Stepwise mutation of a minibinder against ribonuclease HI

The target was ribonuclease HI from Sphingomonadaceae, possibly a single domain of the protein, and the binder was a 66-residue miniprotein. All structures and binding outcomes here were model predictions, and experiments might show otherwise.

Target sequence: MSSVPLKLFFDGGCRPNPGRIEIGVVVRGVTHILDDCGHGTNSDAEWLAAIHALRVARELGAVSVDLRGDSALVVGQARGTARCRSAELRAHRDAFQTLAATFETVKIRHVGRSHNLAGIALARLHPR

Starting design: SRLSRFERIFLRHIFDIAATFRASGRRSLKRSSVVKLYARSRRRRRGESESERARRFGRELLRLLA

Predicted complex (target, then binder):
Amino acid sequence: MSSVPLKLFFDGGCRPNPGRIEIGVVVRGVTHILDDCGHGTNSDAEWLAAIHALRVARELGAVSVDLRGDSALVVGQARGTARCRSAELRAHRDAFQTLAATFETVKIRHVGRSHNLAGIALARLHPR
Amino acid sequence: SRLSRFERIFLRHIFDIAATFRASGRRSLKRSSVVKLYARSRRRRRGESESERARRFGRELLRLLA
Repeated sequence: MSSVPLKLFFDGGCRPNPGRIEIGVVVRGVTHILDDCGHGTNSDAEWLAAIHALRVARELGAVSVDLRGDSALVVGQARGTARCRSAELRAHRDAFQTLAATFETVKIRHVGRSHNLAGIALARLHPR
Repeated sequence: SRLSRFERIFLRHIFDIAATFRASGRRSLKRSSVVKLYARSRRRRRGESESERARRFGRELLRLLA
């Protein structure tokens, strides 16, 4: 069987910022929303979404994972090209790396907001 | 408290991660076992970055869960 990476989109945010965190993950056309994730900043929420995407991938039995998100900051922090300036962000990053190490491969890449299915799904929670 | 803000948040994540493995039929881990493993993993290796230490902890955690 081919070892094709499982593609997952992730997005997180809070309105207001800081505020109540909501996160979304989309994989194989299925949306996973968590809207009771405590309080924090948009960056906290994005990290929680990335971690949740790996948890969903684990539950699905994936061995290789391709994460897509629209936070250049969080993608850079996960890749090691941007700093985590707070204890909170460092803890999220280290938890992400801990979970990521249990997979054979994990890729994380930036996508534009119009292409982030998880962000589109989260936006539907707050119709205008 | 003995635990820093970093440690409280990090270990909360680790406990949630361990619960994911239990739900998939993997061996259940006591919270005390996770804490002991974490305490051992905090010992730095020469030149090891924070991310490298976190990845090492993850491999050790996976081995314990297997």

The starting design lay against a helical face of the target. Along binder helix 1, Arg5 formed a salt bridge with target Glu88, while Phe6, Ile9, Phe10, His13, Ile14, Ile17 and Phe21 covered a strip running from target Arg90 and Ala91 to Leu99 and Thr102. Binder helix 3 lay alongside, touching target Arg93, Asp94, Gln97, Thr98, Ala101 and Thr102. Each step mutated the current lead, meaning the best binder so far, which at first was the starting design.

Step 1. The predicted binding outlook for p.Phe6Ile was strongly negative. In helix 1, the phenylalanine had rested on target Arg90, Ala91 and Asp94, whereas isoleucine reached only Ala87. Binder Arg5 and His13 also lost packing against target Glu88 and His92, respectively. The branched side chain may have seated this end of the helix poorly.

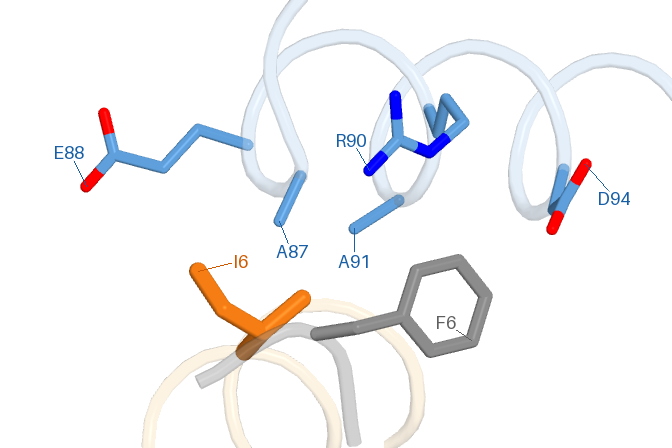
Position 6 in p.Phe6Ile, with the old side chain gray, the new one orange, and target residues including Ala87, Arg90, Ala91 and Asp94 blue. These views use one predicted model apiece and draw its polar contacts as dashes; some don't hold up in repeat predictions, and the text doesn't count them.

Step 2. Relative to the current lead, p.Ile17Leu was predicted to bind about the same. Both isomers packed against target Leu99 from helix 1, suggesting that either greasy shape suited this spot. A few neighboring contacts disappeared, including the hydrogen bond from binder Thr20 to target Arg55, and the mutation was not kept.

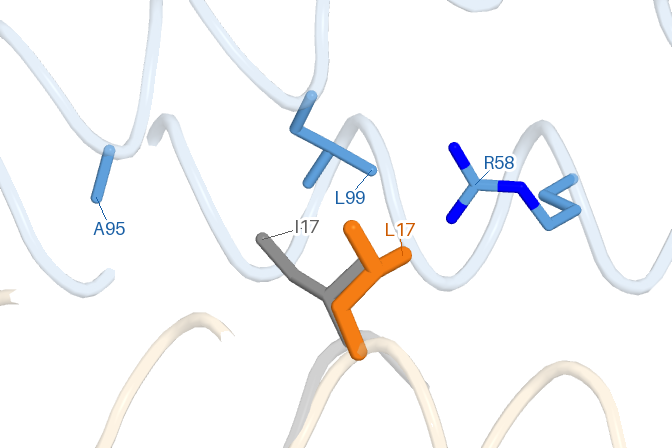
The p.Ile17Leu site with target Arg58, Ala95 and Leu99.

Step 3. The mutation set p.Arg27Lys/p.Tyr38Leu underperformed the current lead by a wide margin in predicted binding. Neither position, one in a loop and one in helix 2, held a steady target contact before or after. Binder Ala54 shifted from target Asp94 to Gln97 and lost its backbone hydrogen bond to Thr98. An effect on the binder's own fold was possible, but the contacts did not explain so large a drop.

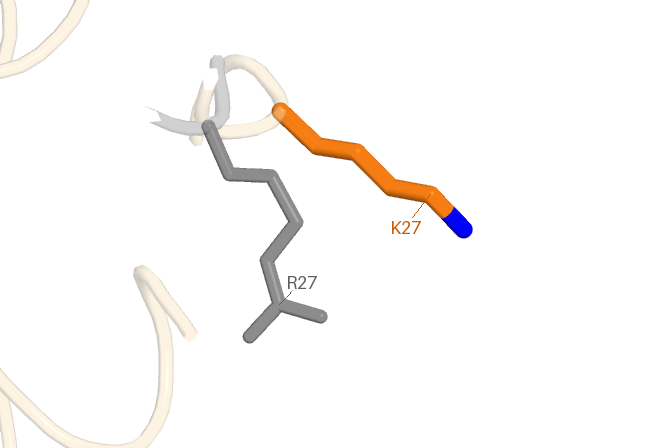
The p.Arg27Lys site, with no target residue near enough to draw.

Step 4. For p.His13Tyr/p.Ile17Leu, the computed binding outlook was strongly negative. The model could no longer place the binder reliably. His13 had fitted among target Ile51, His92 and Ala95 and hydrogen-bonded to His92. Since Leu17 alone had been tolerated, the likelier cause was tyrosine, perhaps too long for that recess.

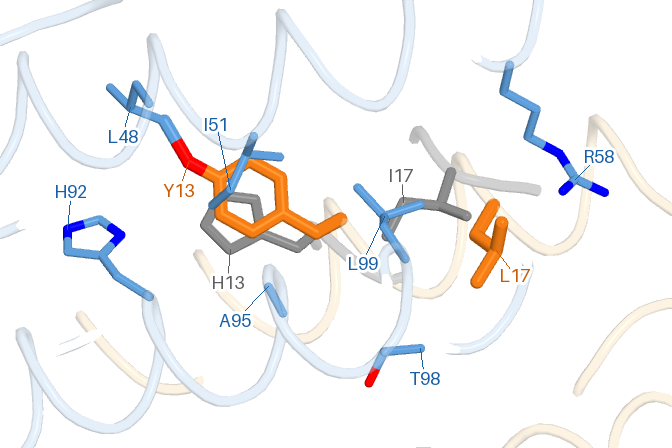
The p.His13Tyr/p.Ile17Leu sites with target Ile51, His92, Ala95 and Leu99 among the surrounding residues.

Step 5. Against the current lead, p.Phe10Pro/p.Ala54Ser was expected to bind far worse. No dependable pose emerged. Binder Phe10 had covered target Asp94 and Ala95, and binder Ala54 had sat against Asp94 with its backbone bonded to Thr98. Proline removed an aromatic ring and could have distorted helix 1, although the serine's share was not separated.

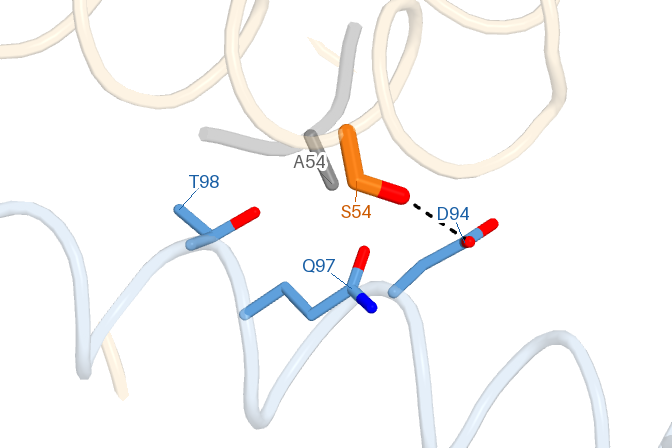
The p.Ala54Ser site with target Asp94, Gln97 and Thr98.

Step 6. The mutation p.Phe57Tyr plainly underperformed the current lead in modelled binding. Either ring packed on target Thr98 from helix 3, and the added hydroxyl found no hydrogen bond on the target. Binder Glu50 gained packing on target Arg93, while binder Arg55 lost its packing on Gln97. A polar group without a partner may have been costly here.

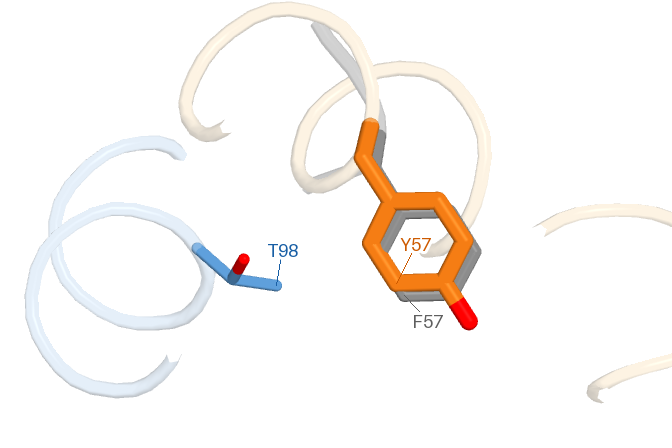
The p.Phe57Tyr site with target Thr98.

Step 7. The predicted binding outlook for p.Ile14Met was clearly positive. Isoleucine had touched only target Thr98, while methionine spanned Ala95 and Thr98. Binder Ile17 gained target Ile51, binder Phe21 gained Leu99, and binder Ser51 hydrogen-bonded to Arg93, although binder Glu50 lost its salt bridge there. The longer, flexible side chain probably filled the middle of the interface better. This design became the current lead.

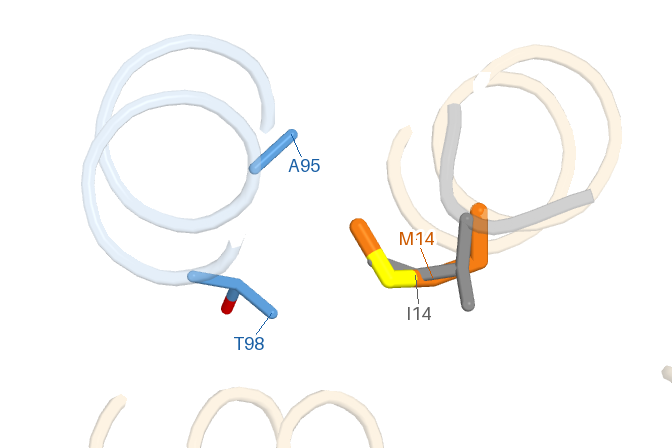
The p.Ile14Met site with target Ala95 and Thr98.

Step 8. Relative to the current lead, p.Phe6Ala/p.Lys30Ser was expected to bind about equally well. Alanine, like isoleucine earlier, touched only target Ala87, and loop position 30 made no steady contact either way. Binder Ile9, His13 and Asp16 picked up target His92, Leu48 and Arg55, respectively, perhaps offsetting losses that included the salt bridge from binder Arg5. The ring was thus dispensable in this setting, so its absence alone might not explain step 1. Neither mutation was kept.

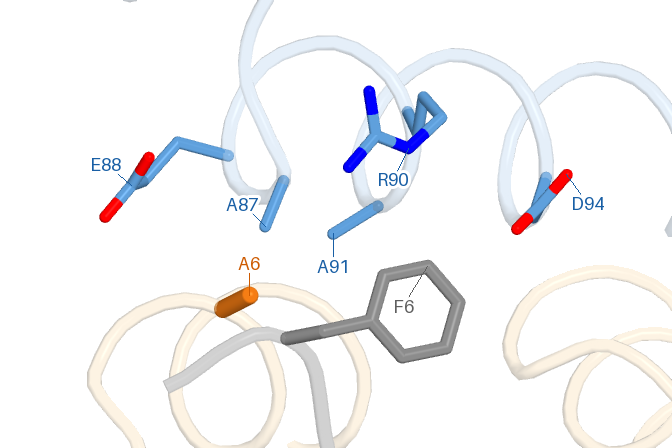
The p.Phe6Ala site with target Ala87, Glu88, Arg90, Ala91 and Asp94.

Step 9. The pair p.Phe10Lys/p.Arg59His fell far short of the current lead in predicted binding. The binder's placement became uncertain. Its Arg59 had merely grazed target Thr98, so suspicion fell more on replacing the ring over target Asp94 and Ala95 with a charged chain, though neither mutation was tried alone.

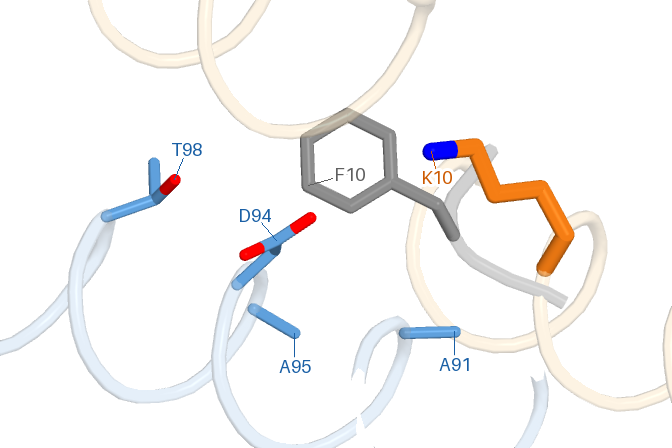
The p.Phe10Lys site with target Ala91, Asp94, Ala95 and Thr98.

Step 10. For p.Ser51Ala, the modelled binding outlook was plainly negative. This helix 3 serine had hydrogen-bonded to target Arg93 and Asp94, whereas alanine only brushed Asp94. The hydroxyl appeared useful beside these charged residues, and new packing of binder Leu62 on target Thr102 did not make up for it.

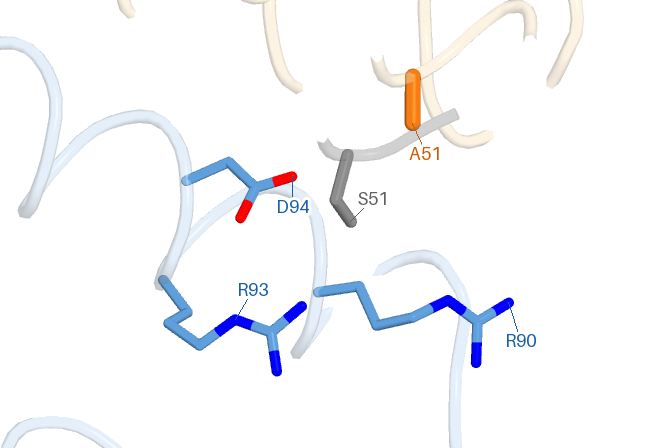
The p.Ser51Ala site with target Arg90, Arg93 and Asp94.

Step 11. Compared with the current lead, p.Asp16Gly/p.Ala54Asn was predicted to bind far worse. Helix 1 position 16 kept its backbone hydrogen bond to target Arg55. Binder Ala54 had no steady contact in this lead, and asparagine added packing and a hydrogen bond with target Asp94. Meanwhile, binder Phe6 lost Asp94 and binder Ile17 lost target Ile51.

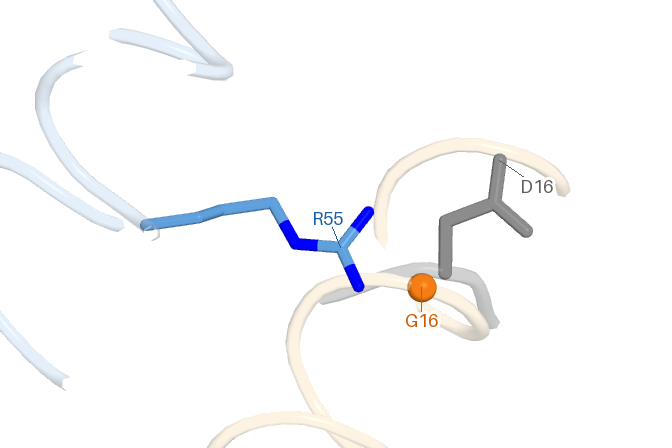
The p.Asp16Gly site with target Arg55.

Step 12. On its own, p.Ala54Asn underperformed the current lead by a large margin in computed binding. Asparagine again bonded to target Asp94, but binder Ser51 lost its bond to Arg93 and binder Ile17 again lost Ile51. This mutation was therefore enough to account for step 11. The bulkier side chain probably disturbed a close fit, costing more than its hydrogen bond returned.

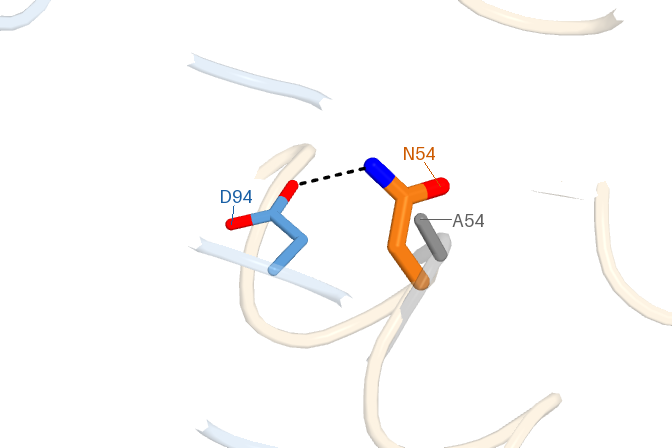
The p.Ala54Asn site with target Asp94.

Step 13. The predicted binding outlook for p.Arg26Phe/p.Arg55Gln was plainly negative. In the loop, Phe26 packed on target Arg58, where the arginine had made no steady contact. In helix 3, binder Gln55 reduced a salt bridge with target Asp94 to a hydrogen bond, while also removing a like charge near Arg93. The lost ion pair may have outweighed the gains, but the two mutations were not separated.

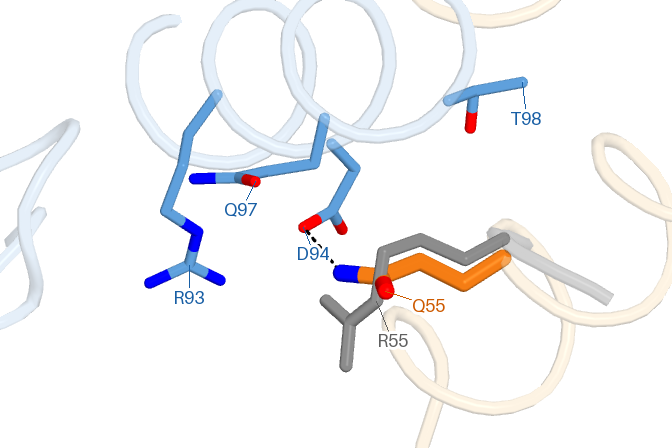
The p.Arg55Gln site with target Arg93, Asp94, Gln97 and Thr98.

Step 14. Relative to the current lead, p.Ala23Arg/p.Arg26Phe was predicted to bind clearly better. Neither original residue had held a steady contact. Arg23, in helix 1, formed a salt bridge with target Glu59 despite the nearby positive charge of target Arg55, while Phe26 only skimmed Arg58. Binder Thr20 gained Glu59, and binder Glu50 regained its bridge to target Arg93 as binder Ser51 lost its bond there. The new ion pair was a plausible contributor, as was removing a positive charge near target Arg58, but neither was isolated. Both mutations entered the current lead.

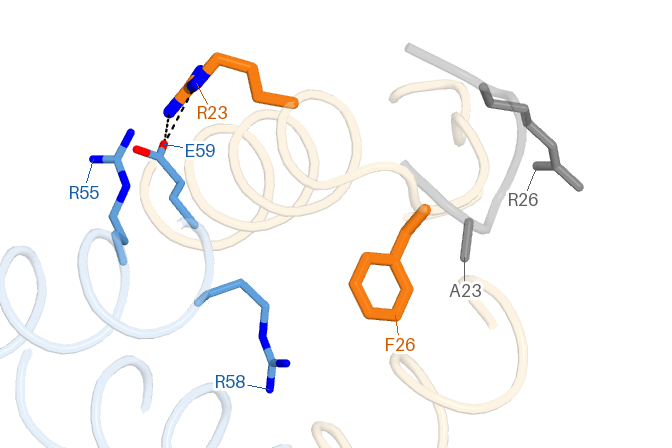
The p.Ala23Arg/p.Arg26Phe sites with target Arg55, Arg58 and Glu59, the old binder laid onto the new pose.

Step 15. The single mutation p.Asp16Gly plainly underperformed the current lead in expected binding. Aspartate had only just reached target Arg55, and glycine made a backbone hydrogen bond to it, while binder Arg55 lost its bond to target Gln97. The contacts explained little. Glycine may have loosened helix 1, or the acid's attraction to target Arg55 may have been missed.

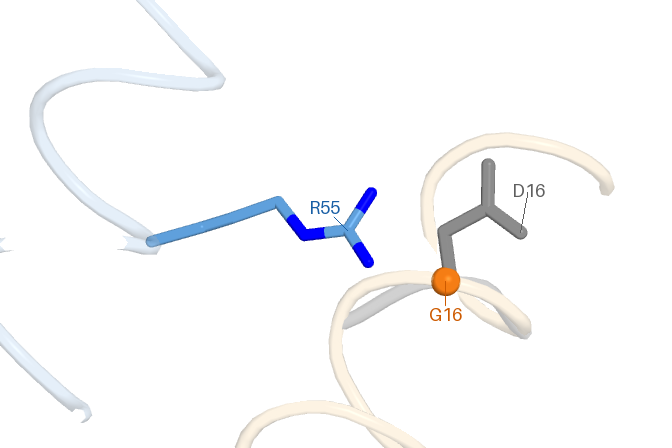
The p.Asp16Gly site beside target Arg55.

Step 16. For p.Phe10Asn/p.Phe21Tyr, the computed binding outlook was strongly negative. The model found no trustworthy binding arrangement. Binder Phe10 had covered target Asp94 and Ala95, and binder Phe21 had nestled among Arg58, Leu99 and Thr102. Both mutations made the helix 1 contact face more polar, and either could have been responsible.

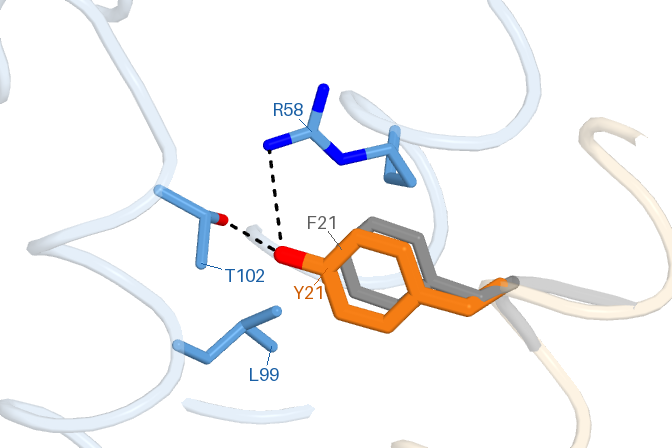
The p.Phe21Tyr site with target Arg58, Leu99 and Thr102.

The best design overall came from step 14 and carried p.Ile14Met/p.Ala23Arg/p.Arg26Phe. It was predicted to bind better than the starting design, with a confidently modelled interface.

Final design: SRLSRFERIFLRHMFDIAATFRRSGFRSLKRSSVVKLYARSRRRRRGESESERARRFGRELLRLLA

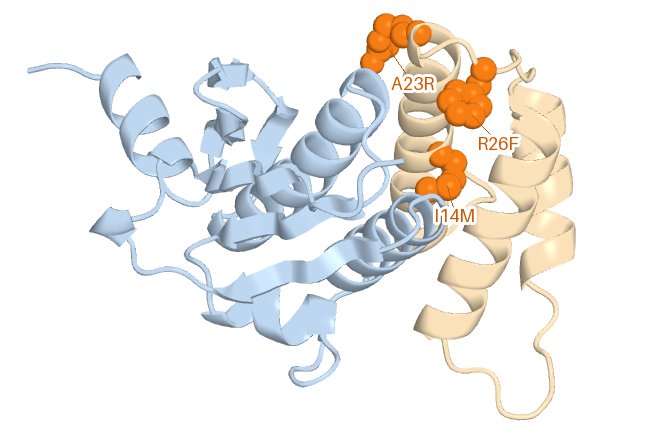
The whole final complex, with the target pale blue, the binder pale orange and side chains that differ from the start as orange spheres.

For this target, the predictions favored a largely nonpolar helix face over target Ala91, Ala95, Thr98, Leu99 and Thr102. On the binder, that meant methionine at 14, isoleucine or leucine at 17, and phenylalanine at 10, 21 and 57, with His13 bonding to target His92. Every replacement of binder Phe10 lost the pose, though each came with a second mutation. Position 6 accepted phenylalanine or, in one paired step, alanine.

Around that core, the predictions favored polar partners for the target's charges: binder Arg5 for Glu88, binder Glu50 or Ser51 for Arg93, and binder Arg23, introduced with Phe26, for Glu59. They also favored keeping binder Ala54 small and, less certainly, retaining binder Arg55. They argued against isoleucine at 6, glycine at 16, alanine at 51, asparagine at 54, tyrosine at 57 and probably tyrosine at 13, and against assuming that residues away from the interface were free to change.